Interviewer: How does a nanobody grip a site where helices bearing aromatic and polar side chains meet a loop with exposed backbone and a negative charge? That is the problem posed by this methylated-DNA--[protein]-cysteine S-methyltransferase from Endozoicomonadaceae.

The target sequence is: MVDPKRVWYILSQIPEGKVITYGKLAEMADAPKAARTVGNILKQLPAGTELPWHRVVNHKGKISVSKNTPRHQEQKMRLENEGVILATEKIDLKIYCWNGK

The starting nanobody is: QVQLVESGGGVVQPGRSLRLSCAASGFTIIFHRVGWYRQAPGKQRELVASIRAFGDITNYADSVKGRFTISRDNSKNTMYLQMNSLKPEDTAVYYCAKISIGPTGGEKYYWGQGTQVTVSS

Predicted complex (target, then binder):
Amino acid sequence: MVDPKRVWYILSQIPEGKVITYGKLAEMADAPKAARTVGNILKQLPAGTELPWHRVVNHKGKISVSKNTPRHQEQKMRLENEGVILATEKIDLKIYCWNGK
Amino acid sequence: QVQLVESGGGVVQPGRSLRLSCAASGFTIIFHRVGWYRQAPGKQRELVASIRAFGDITNYADSVKGRFTISRDNSKNTMYLQMNSLKPEDTAVYYCAKISIGPTGGEKYYWGQGTQVTVSS
Repeated sequence: MVDPKRVWYILSQIPEGKVITYGKLAEMADAPKAARTVGNILKQLPAGTELPWHRVVNHKGKISVSKNTPRHQEQKMRLENEGVILATEKIDLKIYCWNGK
Repeated sequence: QVQLVESGGGVVQPGRSLRLSCAASGFTIIFHRVGWYRQAPGKQRELVASIRAFGDITNYADSVKGRFTISRDNSKNTMYLQMNSLKPEDTAVYYCAKISIGPTGGEKYYWGQGTQVTVSS
């Protein structure tokens, strides 16, 4: 069972210009097999929230929502504004992945 | 439907304290950056203090550091500004604000009506 408050706390700590994967966020929330549930928690965040849901990407370093949606474009724009480079829709996790500190 | 209602303003002598309150409705305060801004006559509105969503991270204007403290009570959906050691230059209309992040990542501000703070001897 995943506690949404734990997910929100971890989410709030991700620095500008860094990302994590859904799986890593789930591990940090003490629910290592619950990456899909974490994704659903992020989808339910209220519009206009400052909580940085945009800093969470899939294990391939890609934005998981469909490319032709406003949410995909919002996530991409917000990451690019923070200096995260998406080369051919992919983020280099070796460079941009947050280590939890 | 977003509403911010300030209270606690007044006339006080230099060196005294005031506590401002901002009751929020139409949104849940912990999910958004919120803050206090002020506008003195003939001047532009300036940041006084802000507090980040879901964190303890605060930001203060240099002119108020060490004297003012921003806080929030999430159970009451209310934020506060404790103003100590007030000076005449703190005289202004104080506004509470919700900062919403729009689809392009830009900030959109929602303002209260303001409360007057006057510091005079």

Designer: It has to cover nonpolar surface while finding partners for the polar groups it takes away from water. All structures and effects on binding here are computed, with nothing measured. Numbering runs sequentially along each chain, without an antibody scheme.

In the starting model, binder F31 in CDR1 and F54 in CDR2 lie against target W8 and L51. Binder R33 and R52 form salt bridges with target E50, while binder H32 and I101 hydrogen-bond to the backbone of target G48. Every mutation is in the binder, and each design is compared with its parent, the best so far.

Interviewer: What happens with S100R/T104S in CDR3?

Designer: It scores far below the parent. Originally, S100 only grazes target G48, and T104 grazes target M77 and N81. The new design has no reliable placement on the target, so its contacts cannot tell us which mutation is responsible.

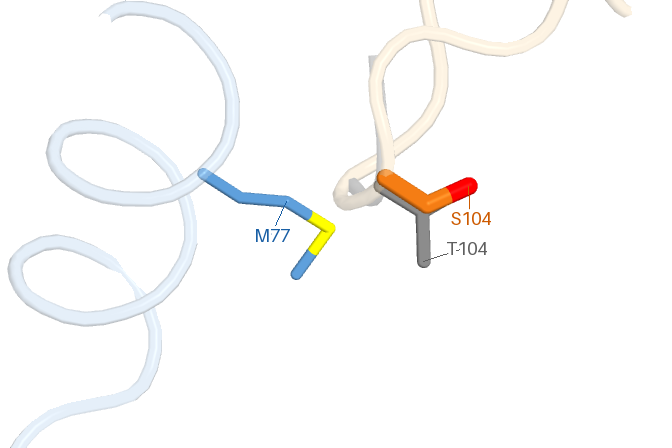
T104S beside target M77, with the old side chain gray, the new one orange and the target blue. The close-ups each come from a single predicted structure, whose polar contacts are dashed; the text follows the consensus of the predictions, so the two can differ.

Interviewer: And F31Y/P103R?

Designer: A large predicted loss, again without a trustworthy pose. F31 normally nestles among target W8, L45, P46 and L51, while P103 in CDR3 brushes target E74. Burying a hydroxyl among nonpolar residues could be costly, but so could replacing a rigid proline with a long, charged arginine.

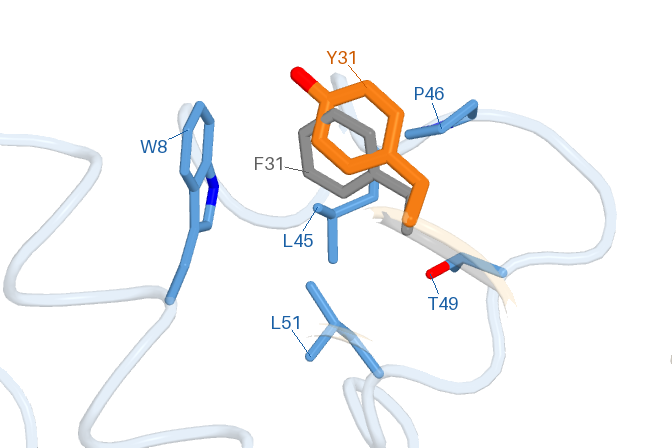
F31Y laid onto the parent's pose, among target W8, L45, P46, T49 and L51.

Interviewer: What does H32Y do in CDR1?

Designer: It brings a large predicted gain and becomes the parent. Histidine contacts only target G48. Tyrosine lies along target P46, G48 and T49, and hydrogen-bonds to the backbone of A47 instead. Its longer ring system plausibly covers this loop better, outweighing the loss of binder F31's backbone bond to target E50 and some packing by binder R33.

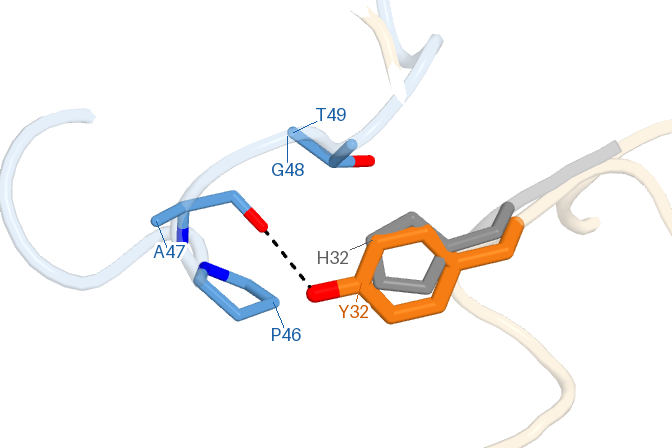
H32Y beside target P46, A47, G48 and T49.

Interviewer: How does F31L/Y32F compare?

Designer: It scores far below the parent. Leucine keeps target W8 and P46 but loses L45 and L51. Phenylalanine at 32 preserves the ring contacts, yet has no hydroxyl and drops the bond to target A47. Binder F54 also leaves target L51. Either mutation could contribute.

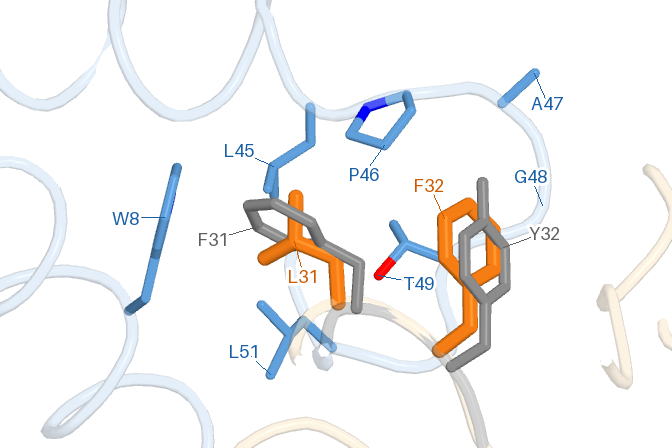
F31L/Y32F with target W8 and loop residues including L45, A47 and L51.

Interviewer: What about F31W/F54M?

Designer: That is a predicted loss. Tryptophan keeps the same partners as F31, while methionine at 54 retains target W8 and L51 but misses Y9. The bulkier ring may fit less comfortably, or the missing contact may matter; this pair cannot separate the two.

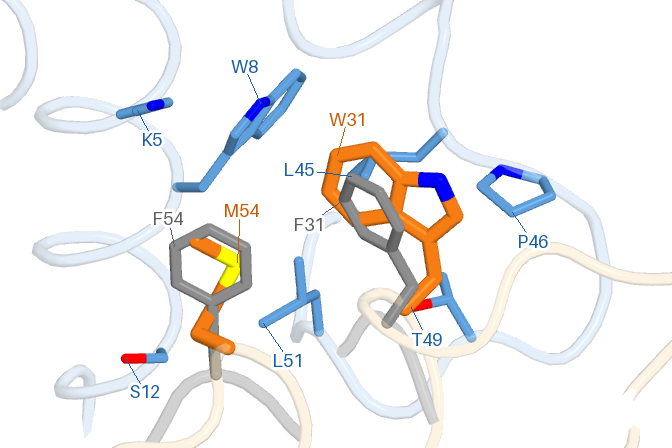
F31W/F54M amid target residues including W8, L45, P46 and L51.

Interviewer: Where does G55L/G102L land?

Designer: It scores above the parent, and both mutations are carried forward. G55 in CDR2 has no lasting contact, whereas leucine reaches Y9 and S12 on a target helix. Position 102 in CDR3 only skims target E74 either way. Binder F31 regains its backbone bond to target E50, though binder A53 and S100 lose some packing. Covering more helix is the likely benefit, but neither leucine is tested alone.

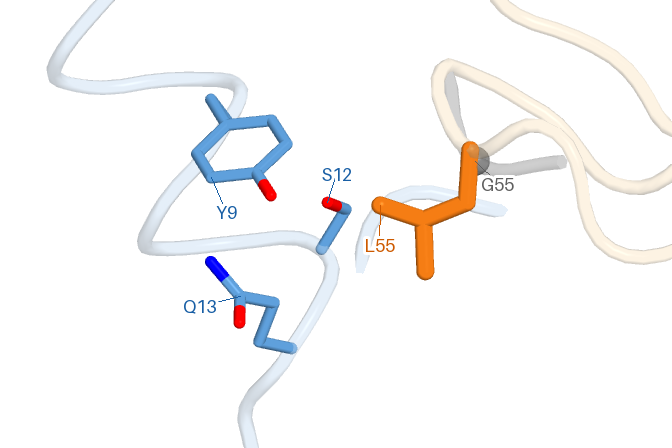
G55L next to target Y9, S12 and Q13.

Interviewer: Suppose the design carries Y32L/F54L?

Designer: The predicted loss is large. Leucine at 32 gives up target P46 and the bond to A47, and leucine at 54 gives up target Y9. Binder F31's backbone bond to target E50 also goes. Nonpolar character alone seems insufficient at one or both positions.

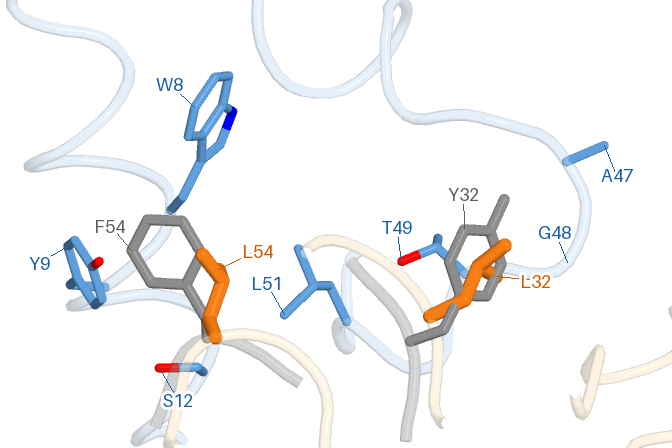
Y32L/F54L with target residues including W8, Y9, A47, G48 and T49.

Interviewer: And Y32A/P103A?

Designer: It scores far below the parent, and no dependable pose emerges. The mutations remove the tyrosine that covers the target loop and a proline that, in this parent, rests against target E74. How the cost divides between them is unclear.

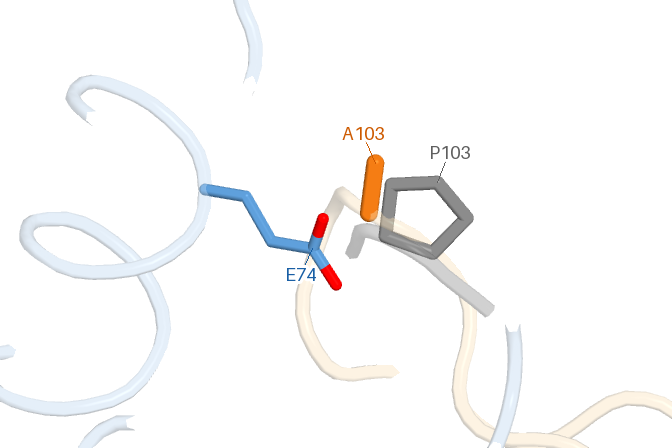
P103A near target E74.

Interviewer: What comes of V34M in CDR1?

Designer: It scores about level with the parent and is not kept. Neither valine nor methionine makes a sustained contact with the target. Binder I101 stops leaning on target E50, apparently at little cost.

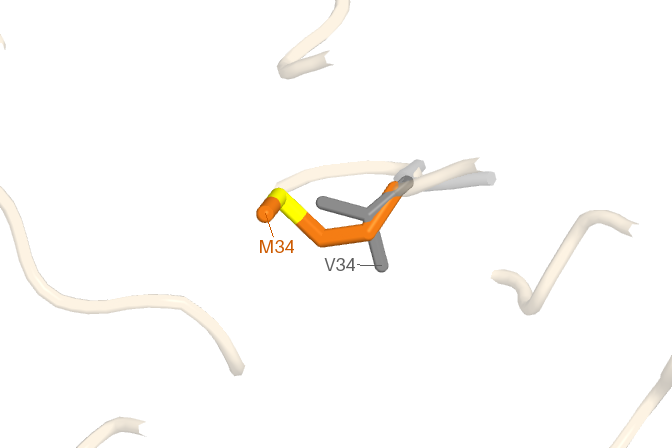
V34M, with no target residue near enough to draw.

Interviewer: How does Y32L fare alone?

Designer: It gives a large predicted loss. Leucine touches only target G48, abandoning P46, T49 and the hydrogen bond to A47. Neighbouring binder F31 loses its backbone bond to target E50 as well. A short, branched side chain apparently cannot replace a flat ring with a polar tip, and this mutation could account for the Y32L/F54L result by itself.

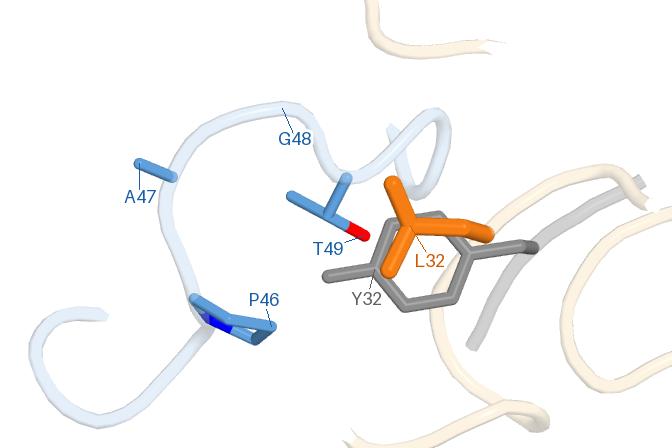
Y32L alongside target P46, A47, G48 and T49.

Interviewer: What is the effect of F31R?

Designer: That design scores far below the parent. Arginine keeps target P46 and finds the backbone of Q44, but leaves W8, L45 and L51. Binder F54 picks up target L45 and P46 while losing Y9, and binder L55 loses target S12. The new hydrogen bond seems poor compensation for the ring's nonpolar contacts.

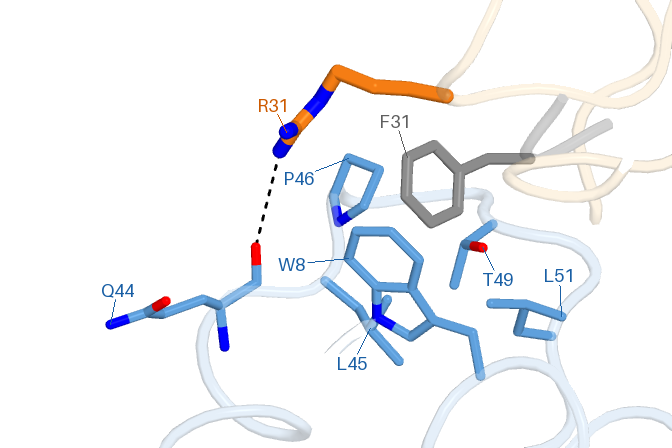
F31R with target W8, Q44, L45, P46, T49 and L51.

Interviewer: And going back with Y32H?

Designer: A predicted loss. Histidine bonds to the backbone of target G48 and touches G48 and T49, but lacks tyrosine's contact with P46 and bond to A47. This agrees with the earlier comparison and suggests that reach along the loop matters.

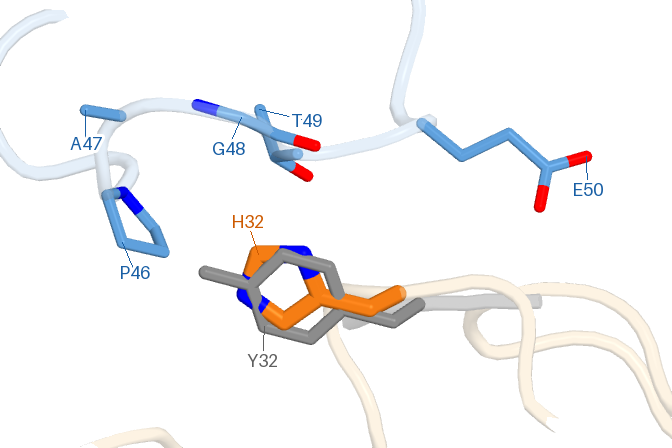
Y32H beside the target loop from P46 to E50.

Interviewer: What about Y32S/I99S, spanning CDR1 and CDR3?

Designer: It scores far below the parent. Tyrosine's loop contacts vanish, as does I99's faint touch on target G48, and both serines merely brush target E50. Binder R33 loses its salt bridge and binder A53 its hydrogen bond to that glutamate. Binder I101 trades its bond to target G48 for one to R78. Together, the mutations appear to loosen the hold on the whole loop.

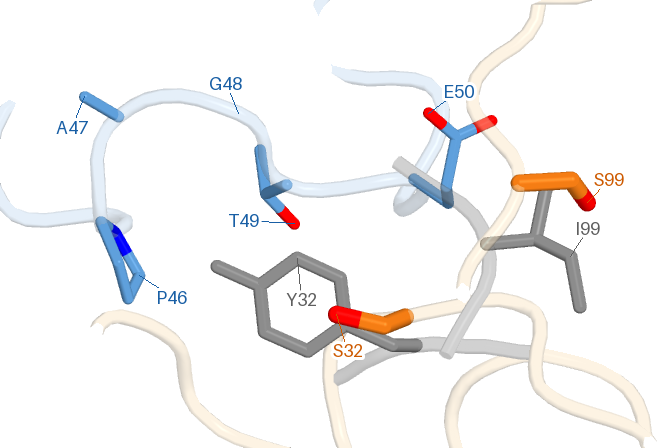
Y32S/I99S with target P46, A47, G48, T49 and E50.

Interviewer: How does R52Y in CDR2 come out?

Designer: As a large predicted loss. Arginine's salt bridge with target E50 gives way to a tyrosine hydrogen bond with target E74, and binder I101 also loses touch with E50. The inference is that E50 needs this positive partner, and a neutral bond elsewhere is no substitute.

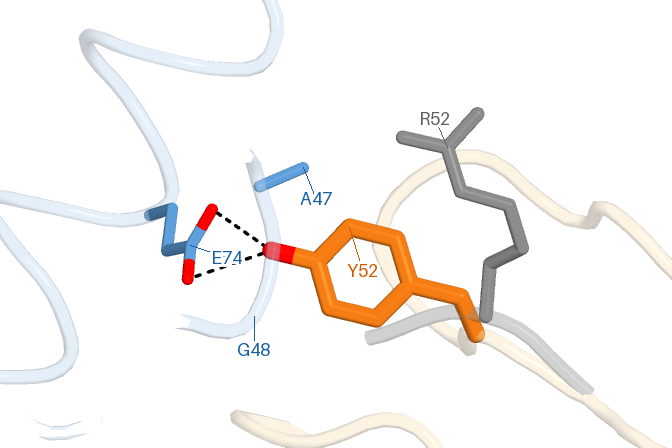
R52Y with the parent laid onto the new pose, near target A47, G48 and E74.

Interviewer: And A53S/F54A?

Designer: It scores below the parent. Serine keeps alanine's contacts with target E50 and adds a side-chain hydrogen bond. Alanine at 54 still touches target W8 but no longer reaches Y9 or L51. The lost coverage may outweigh the added bond, although serine's own effect is unknown.

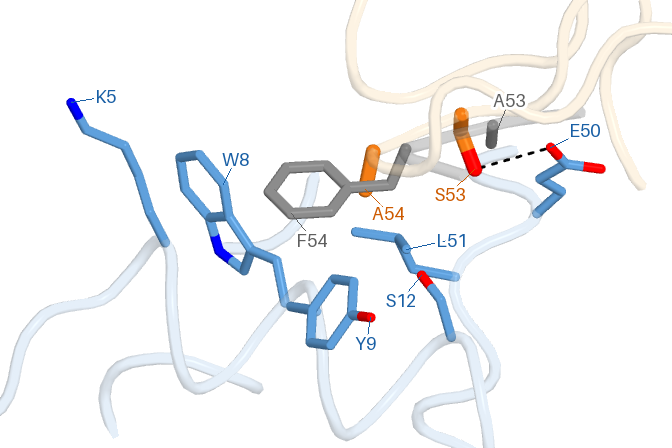
A53S/F54A among target residues including W8, Y9, E50 and L51.

Interviewer: What does F31L do by itself?

Designer: It produces a large predicted loss. The backbone bonds to target T49 and E50 survive, as do the contacts with W8 and P46. Only target L45 and L51 are lost. That makes this a clean comparison, pointing to the value of spanning the entire nonpolar patch.

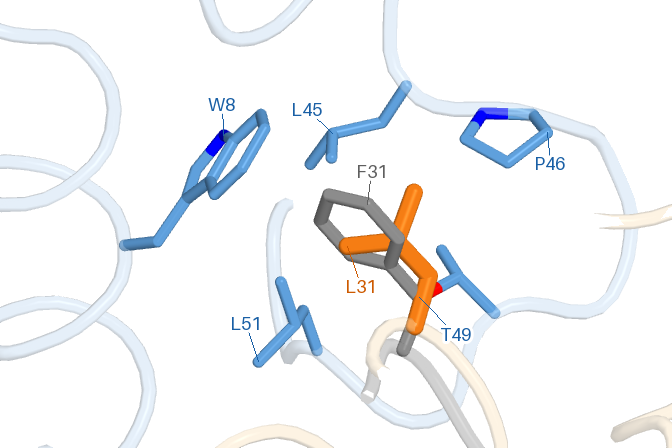
F31L among target W8, L45, P46, T49 and L51.

Interviewer: And F31K?

Designer: It scores far below the parent, and the pose shifts. Lysine leaves all of phenylalanine's partners and only grazes target R78 and N81. Binder Y32 loses its bond to target A47, and CDR2 loses contacts with target Y9 and S12. As with arginine, a charged side chain seems ill suited to the patch.

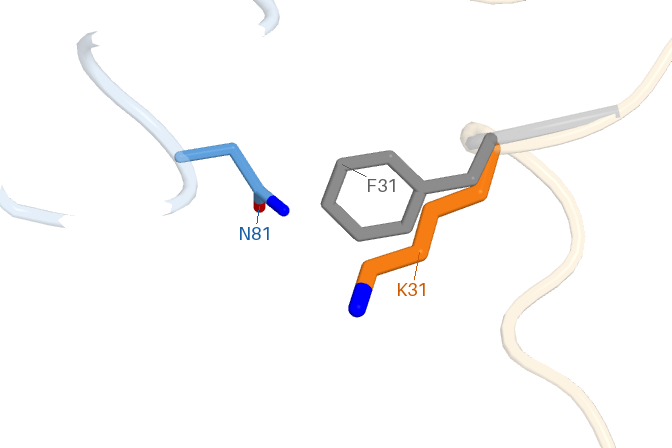
F31K with the parent laid onto the new pose, near target N81.

Interviewer: What happens with V34M/F54M?

Designer: There is a predicted gain, and this becomes the parent. M34 still makes no lasting target contact. M54 keeps target W8 and Y9 and exchanges L51 for S12, perhaps because a flexible chain follows the helix better. Binder I101 and P103 give up packing against target E50 and E74, respectively.

Since V34M alone changes little, F54M is the likelier contributor, though the two may cooperate. In the earlier F31W/F54M design, methionine has different neighbours and misses target Y9.

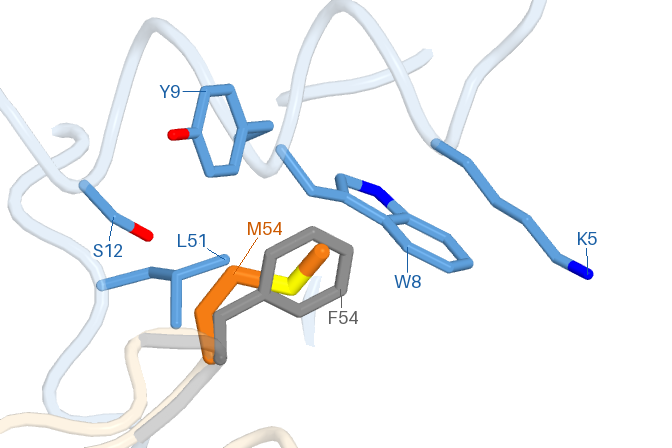
F54M with target K5, W8, Y9, S12 and L51.

Interviewer: How does M54N/L55H compare?

Designer: It scores below the parent. Asparagine replaces methionine's packing with hydrogen bonds to target W8's backbone and to S12. Histidine retains leucine's current contacts with target S12 and Q13 but loses Y9. Although binder A53 and I101 recover some packing, neither mutated residue now covers Y9, which suggests that this helix face prefers nonpolar partners.

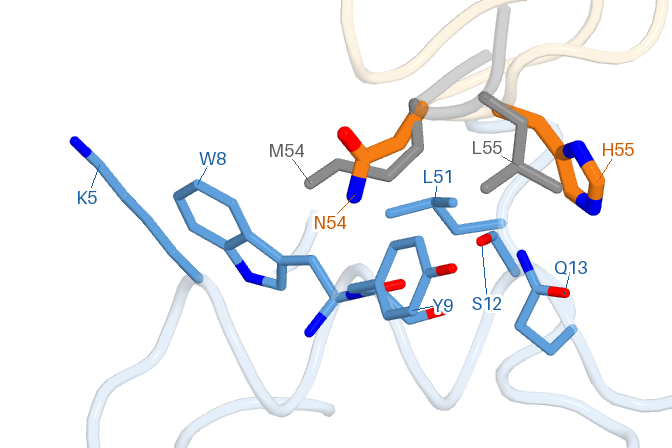
M54N/L55H beside target residues including W8, Y9, S12 and Q13.

Interviewer: Which design is best overall?

Designer: The one carrying H32Y/V34M/F54M/G55L/G102L. It scores far above the start, with a confidently predicted interface.

Its sequence is: QVQLVESGGGVVQPGRSLRLSCAASGFTIIFYRMGWYRQAPGKQRELVASIRAMLDITNYADSVKGRFTISRDNSKNTMYLQMNSLKPEDTAVYYCAKISILPTGGEKYYWGQGTQVTVSS

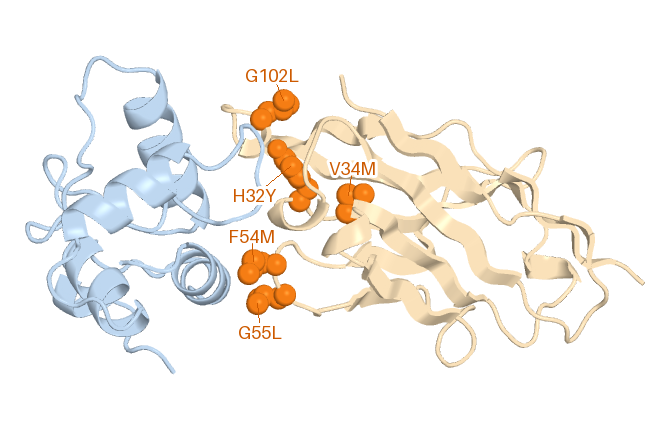
The whole final complex, with the target pale blue, the binder pale orange and side chains that differ from the start as orange spheres.

Interviewer: So what does this target want from a binder?

Designer: The predictions favor two aromatic residues in CDR1 with different jobs. Phenylalanine at 31 spans target W8, L45, P46 and L51, while tyrosine at 32 lies along the loop and bonds to the backbone of target A47. Around target E50, they favor keeping arginine at 52, accompanied by binder R33 and the backbone of A53. Binder I101 adds a backbone bond to target G48. Against the target helix from W8 to Q13, the preferred pair is nonpolar, with methionine at 54 and leucine at 55.

They argue against charge or a smaller side chain at 31, shorter replacements for tyrosine at 32, giving up the salt bridge at 52, and making 54 and 55 polar together. In these models, a new hydrogen bond generally fails to repay lost nonpolar contact.